# Antibody substitutions against a BlaI/MecI/CopY family regulator

The surface covered by this antibody Fv is a patchwork of helix, loop and strand on a BlaI/MecI/CopY family transcriptional regulator from Clostridium thermarum. Nothing here has been tested at the bench: structures and changes in binding are all computed.

Target sequence: MSKYNISEAEWKVMECLWKNDSLTLKQISEELKDTKWSYTTIRTMVTRLMEKGAIGADKSSTSNFKYYALAPEKECKLEETRSFLKRVFGGSISTMVATLAKQETLSKEEVAELKKIIENMEGDQ

Starting Fv: VH: EVQLVESGGGLVQPGGSLRLSCAASGFTISDYLMHWVRQAPGKGLEWVAKINLKTGNTYYADSVKGRFTISADTSKNTAYLQMNSLRAEDTAVYYCSRSHRRRPGYPFDYWGQGTLVTVSS VL: DIQMTQSPSSLSASVGDRVTITCRASQDIDDDLAWYQQKPGKAPKLLIYSASTLQSGVPSRFSGSRSGTDFTLTISSLQPEDFATYYCQQRYKGSIYTFGQGTKVEIK

Computed backbone of the complex, before any changes:
Amino acid sequence: MSKYNISEAEWKVMECLWKNDSLTLKQISEELKDTKWSYTTIRTMVTRLMEKGAIGADKSSTSNFKYYALAPEKECKLEETRSFLKRVFGGSISTMVATLAKQETLSKEEVAELKKIIENMEGDQ
Amino acid sequence: EVQLVESGGGLVQPGGSLRLSCAASGFTISDYLMHWVRQAPGKGLEWVAKINLKTGNTYYADSVKGRFTISADTSKNTAYLQMNSLRAEDTAVYYCSRSHRRRPGYPFDYWGQGTLVTVSS
Amino acid sequence: DIQMTQSPSSLSASVGDRVTITCRASQDIDDDLAWYQQKPGKAPKLLIYSASTLQSGVPSRFSGSRSGTDFTLTISSLQPEDFATYYCQQRYKGSIYTFGQGTKVEIK
């Protein structure tokens, strides 16, 4: 199912590397300061992501390695979305939308935007 | 010999579109980040967009986000900038440049000659 | 976003003068700063990267230094071909690059 098997915690590291083309471990720690994770925890997650092939490292003549995402952001988000839909809504987007509609969690603006997106998909056919 | 040659500039009306090309020779763009940097007449340099050919990820300055699209065709060793919804303030010389992902600070070591885009009625 | 404040915006100098141009970063950017020279009608040319490393083929009269978030480009003895506009540029982290406003060096 998931090609990279990225955990929820590891996902935060991936978001840093998708947003910021390349980062040192120090810079990843700066981006994730609000998590209160230790340097050691972040290093462990980076190591696991490298083992999974989700990130790479540039070993330059400097002593600092720079890490970059290898796992494509759009593919990873699509896989996560599909996994969530399958697990919680039986793979049904209409069931998810119906659940949100019953809870009045969609604003009029959000409904209009969704309708526009669906109309554009039909036009692209 | 490393060379970058921009083309596709010209006169265009506000709201119009234009596509710039950056043909690279002497190196393979797939190993680099490719950039567009612009300079309005008499003004400083403004970074516009980049594409990381290793990852396929694209990045844009806020001033152009949603209107410009950077892309590349590795089989032609060429980068592109699709510019839509052009405004007068987009008038500039557009430079193509490269940076190596492994050099500290990612300096722009080679630049093209630039191509002029004029957005005027 | 990291702001780069370059000063002065212009200066007038004579051949042989020592010229100093400064860029100040709004936060710590380590040594991730480059200097470029641009002559009228030409593309920019890389002079210095990593704050102080001279690019191959650049004359040794050019030097760069760092003190905290202050970065300096120095031309030890200005030559006629050095009349140009100079830009600093940073990419410490993130998706965007920031240039200083430029410093025009003119003949006095």

Numbering runs sequentially along each chain. Antibody residues are labelled heavy or light, and all others belong to the target.

At the outset, heavy K50, N52 and Y59 gather around the loop residue D21, while CDR-H3 reaches the strand residue D58. Light D28 and D30 form salt bridges with the helical K26, and CDR-L3 meets N20, S22, Q27, E30 and E31. Each mutant is compared with the working design, the best so far.

## 1. Heavy K50S + light D30R + light G94H + light S95A

This mutant is predicted to bind far more weakly and is discarded. No reliable pose emerges, so only the old contacts offer clues. Serine cannot reproduce the salt bridge from heavy K50 to D21, and light D30R puts a positive charge where an acid paired with K26. Light G94 had a backbone hydrogen bond to N20, and light S95 only grazed K19 and N20. The charge changes are plausible causes, though neither is isolated.

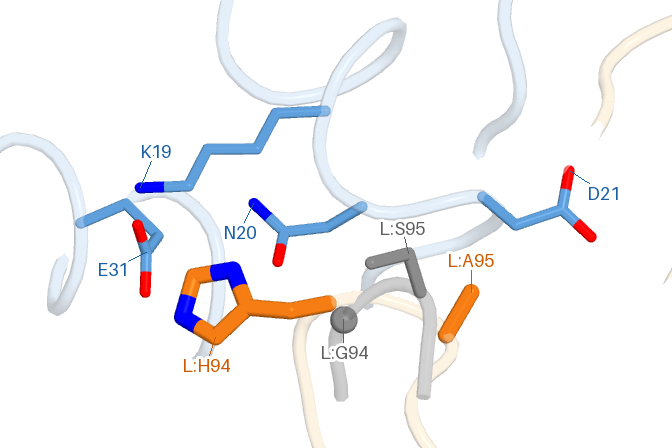
Light G94H + S95A laid onto the earlier pose near K19, N20, D21 and E31, with old side chains gray, new ones orange and target residues blue. Dashes in these pictures mark polar contacts in a single prediction; some don't hold up in repeat predictions, and the text doesn't count them.

## 2. Heavy R102H + heavy Y106N + light G94R + light S95N

The combination is computed to be strongly unfavorable, and the starting Fv remains the working design. Previously, heavy R102 rested against D58, heavy Y106 hydrogen-bonded to S22, and light G94 and S95 lay by N20. Shortening the CDR-H3 side chains may weaken their hold, but the model cannot place this mutant with confidence and the cause stays open.

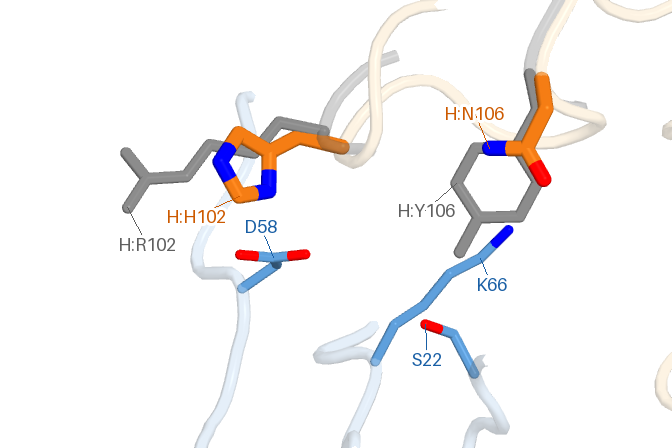
Heavy R102H + Y106N laid onto the earlier pose near S22, D58 and K66.

## 3. Light G94D

Predicted binding is essentially unchanged, so glycine stays. The aspartate trades a backbone hydrogen bond to N20 for a bond to S22, and brings its negative charge close to D21. Light K93 and S95 pick up contacts with N20, while heavy R101 and R102 release D58. Gains and losses appear to cancel.

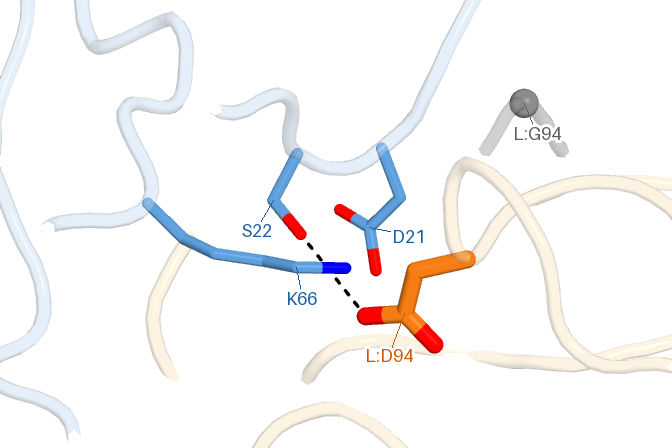
Light G94D near D21, S22 and K66, with the old binder laid onto the new pose.

## 4. Heavy T55N

This substitution is computed to be neutral and is not kept. Threonine in CDR-H2 only brushes Y68 and A69, whereas asparagine hydrogen-bonds to the A69 backbone. Heavy Y59 meanwhile loses its bond to D21, which may offset the gain.

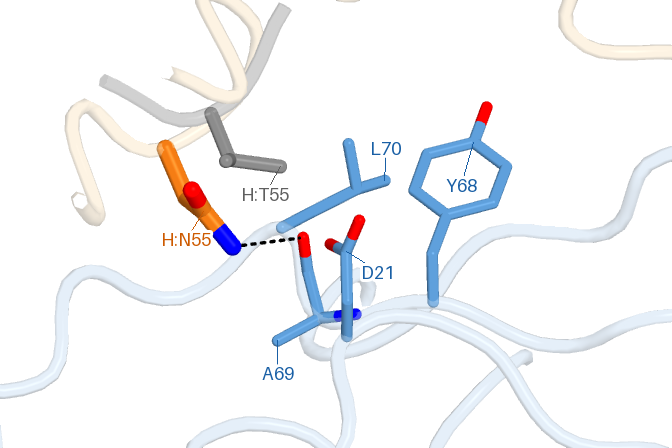
Heavy T55N beside D21, Y68, A69 and L70.

## 5. Heavy Y59R

The model predicts about the same affinity, and the working design stands. Tyrosine lay against D21 and hydrogen-bonded to it. Arginine bonds to the K19 backbone instead of pairing with that acid. The pose shifts, bringing heavy L33 to D21 and heavy T55 to A69 and E73, but costing the heavy N52 bond to D21 and the contacts of heavy R101 and R102 with D58.

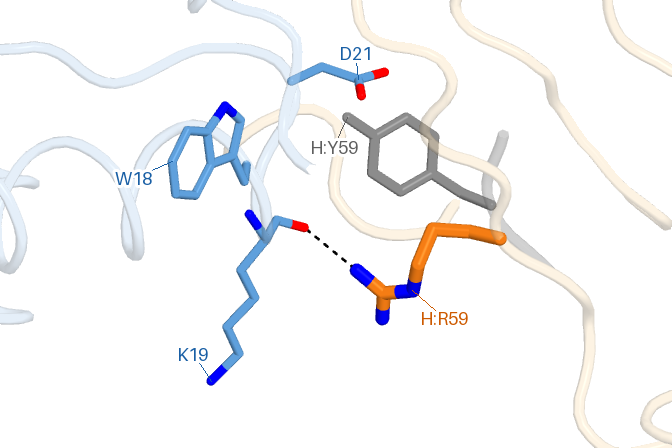
Heavy Y59R beside W18, K19 and D21.

## 6. Heavy G105Y

The mutant is predicted to bind much more tightly and becomes the working design. Glycine in CDR-H3 scarcely reached K66. Tyrosine lies against D58, S61 and K66, hydrogen-bonds to the N64 backbone, and uses its own backbone to bond to D58. A broad ring with a polar tip probably suits this strand-and-loop surface, covering the hydrocarbon parts of polar side chains.

The pose also shifts. Heavy T55 meets A69, heavy R102 meets Y68, and heavy N57 bonds to the W18 backbone, while heavy N52 and Y59 lose their bonds to D21.

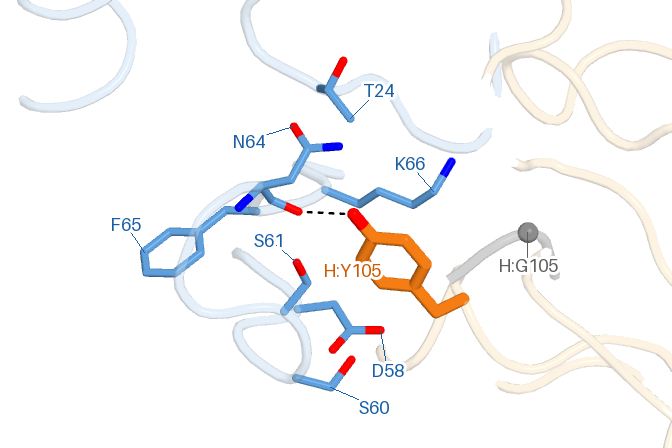
Heavy G105Y near D58, S61, N64 and K66, with the old binder laid onto the new pose.

## 7. Heavy K54R + heavy R103V + heavy P104N + light D32E

Together these are computed to be highly unfavorable, and none is retained. Contacts are preserved at heavy 54 (L70), heavy 103 (marginally D58) and light 32 (Q27 and K66). However, heavy P104 nestled among S22, D58, K66 and Y68, and asparagine merely skims D21 and S22. Heavy Y105 also loses its backbone bond to D58, and heavy K50 fits less closely against D21. Losing the compact, rigid proline is a likely cause, though it is not tested alone.

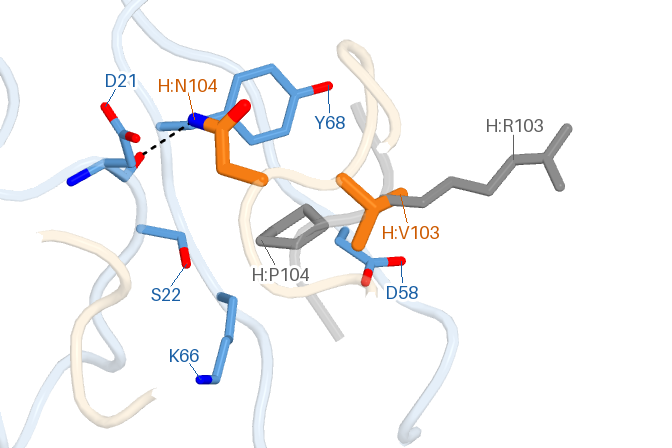
Heavy P104N + R103V near D21, S22, D58, K66 and Y68.

## 8. Heavy Y105I

With isoleucine the Fv is predicted to bind more weakly, so tyrosine stays. Contact with K66 survives, but those with D58, S61 and N64 disappear, and a new one between heavy Y59 and K19 does not compensate. Hydrophobicity alone seems insufficient without the ring's reach.

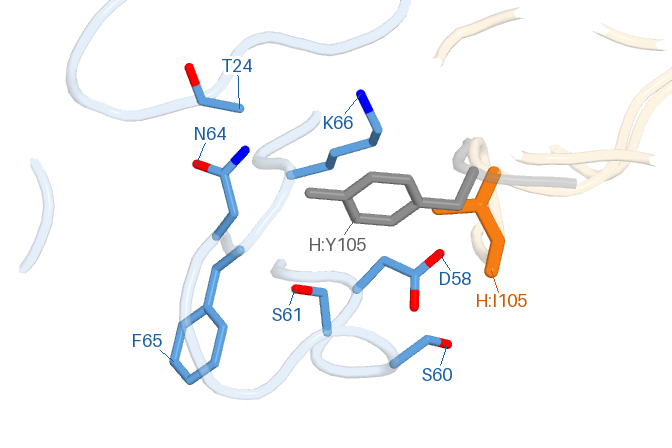
Heavy Y105I beside D58, S61, N64 and K66.

## 9. Heavy N57D

This substitution is computed to be severely unfavorable and is dropped. Asparagine hydrogen-bonded to the W18 backbone, and the mutant has no dependable pose. Aspartate has nearly the same shape but cannot donate a hydrogen bond to a carbonyl, and its charge may be repelled by nearby E73. Either could explain the result.

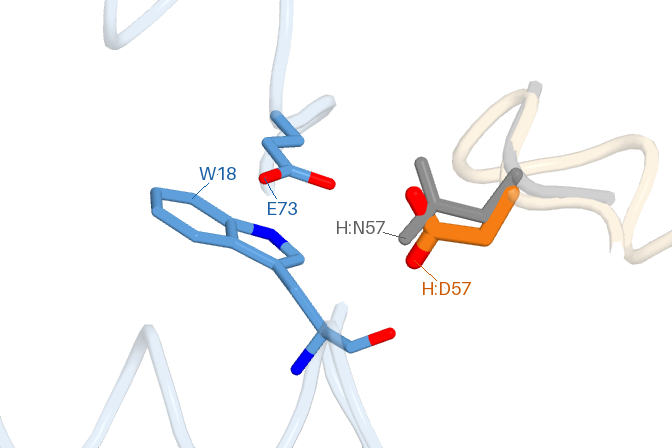
Heavy N57D laid onto the earlier pose near W18 and E73.

## 10. Light K93Y

Tighter binding is predicted, and this mutant takes over as the working design. Lysine formed salt bridges with E30 and E31, bonded backbone to backbone with D21, and touched N20, L23 and Q27. Tyrosine keeps only L23 and Q27. An aromatic ring against leucine may be worth more than salt bridges that compete with water.

Changes elsewhere could contribute. Heavy N52 and Y59 return to D21, and heavy Y105 gains K59, although it gives up S61 and its bond to N64. Light D30 loses a bond to Q27.

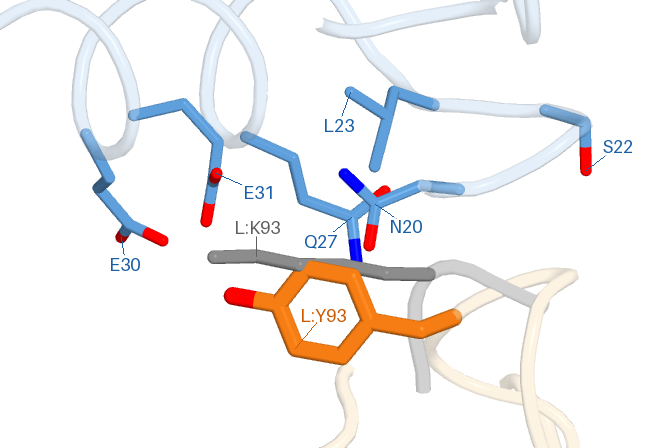
Light K93Y beside L23, Q27, E30 and E31.

## 11. Heavy L33V + heavy K54L + heavy R101A + heavy F108M

This set is computed to be favorable and is carried forward whole. Heavy 54 moves from L70 to Y68, where leucine offers a nonpolar partner for the ring. Heavy 33 stays at the fringe of D21, heavy 101 remains marginal near Y68, and heavy 108 has no lasting target contact before or after. Heavy N52 settles closer against D21. The leucine contact is suggestive, but no single substitution can be credited.

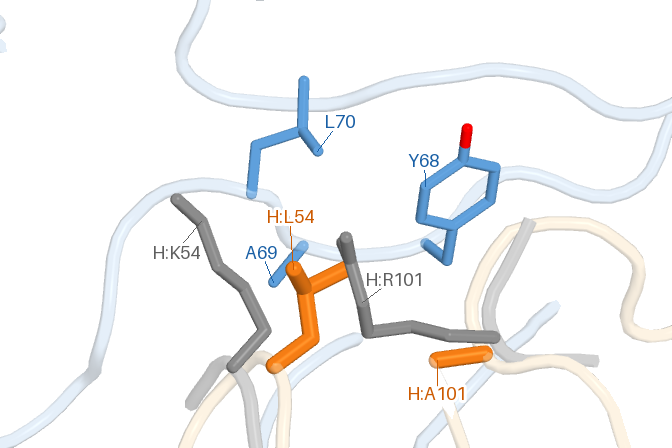
Heavy K54L + R101A near Y68, A69 and L70.

## 12. Heavy P104V + light D28S + light Y92F + light Y93D

The mutant is predicted to bind more weakly and is set aside. Valine keeps the proline's neighbors and adds a backbone bond to D58, while heavy Y105 slides toward S61. The light chain has clearer losses. Light S28 lacks the K26 salt bridge, light F92 keeps Q27 but loses a backbone bond to K66, and light D93 leaves L23 and Q27. These may outweigh the gains, which include a bond from light D30 to N64.

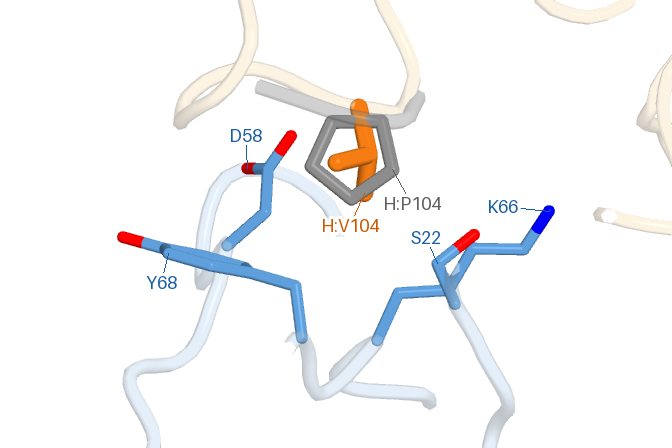
Heavy P104V among S22, D58, K66 and Y68.

## 13. Heavy Y105P

Proline here is computed to be unfavorable, leaving the working design as it is. Tyrosine spanned D58, K59, S60, N64, F65 and K66, whereas proline reaches only K66 and has no backbone NH to donate. Light R91 and Y93 gain bonds to S22 and E31, but heavy L54 leaves Y68 and light D28 leaves K26. As with isoleucine, the smaller footprint probably matters.

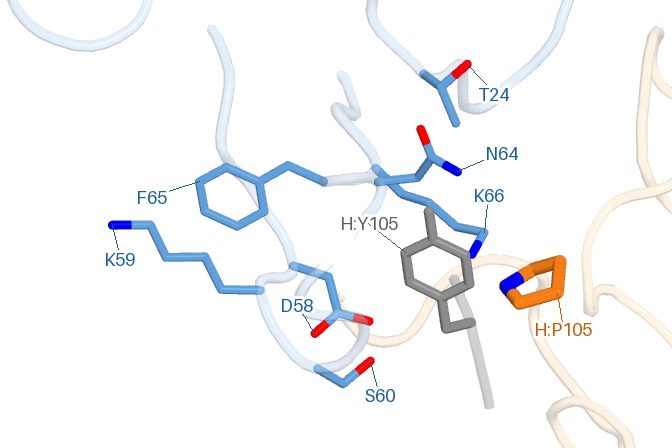
Heavy Y105P near D58, K59, S60, N64, F65 and K66.

## 14. Light G94Q

No appreciable change in binding is predicted, and glycine is retained. Glutamine exchanges the backbone bond with N20 for a hydrogen bond to S22, while light R91 loses its backbone bond to K66. Like aspartate earlier, it is accommodated without evident benefit.

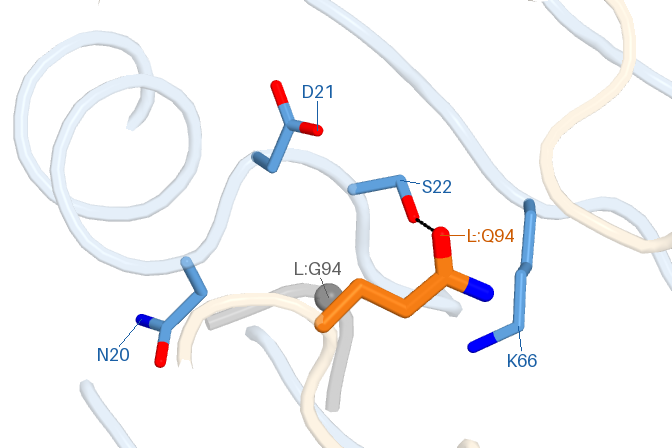
Light G94Q beside N20, D21, S22 and K66.

## The resulting design

The best design is mutant 11, carrying heavy L33V + K54L + R101A + G105Y + F108M and light K93Y. It is predicted to bind far more tightly than the starting Fv, with a confidently modelled interface.

Final Fv: VH: EVQLVESGGGLVQPGGSLRLSCAASGFTISDYVMHWVRQAPGKGLEWVAKINLLTGNTYYADSVKGRFTISADTSKNTAYLQMNSLRAEDTAVYYCSRSHARRPYYPMDYWGQGTLVTVSS VL: DIQMTQSPSSLSASVGDRVTITCRASQDIDDDLAWYQQKPGKAPKLLIYSASTLQSGVPSRFSGSRSGTDFTLTISSLQPEDFATYYCQQRYYGSIYTFGQGTKVEIK

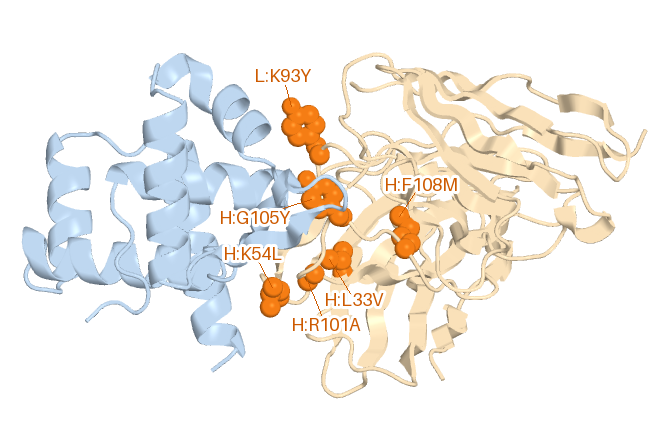
The whole final complex, with the target pale blue, the binder pale orange and side chains that differ from the start as orange spheres.

## What this target wants

The predictions favor tyrosine at heavy 105, spread over the surface around D58 and K66, and at light 93, against L23 and Q27. They also favor a neutral hydrogen-bond donor at heavy 57, facing the W18 backbone and E73.

Other preferences rest on combined substitutions and are less certain. They include a compact nonpolar residue at heavy 104, leucine at heavy 54 against Y68, lysine at heavy 50 for D21, and acids at light 28, 30 and 32 for K26 and K66.

The modelled results argue against smaller side chains at heavy 105, aspartate at heavy 57, and combinations that break up those charge pairs. Polar swaps at heavy 55, heavy 59 and light 94, made singly, rearrange hydrogen bonds with no predicted gain.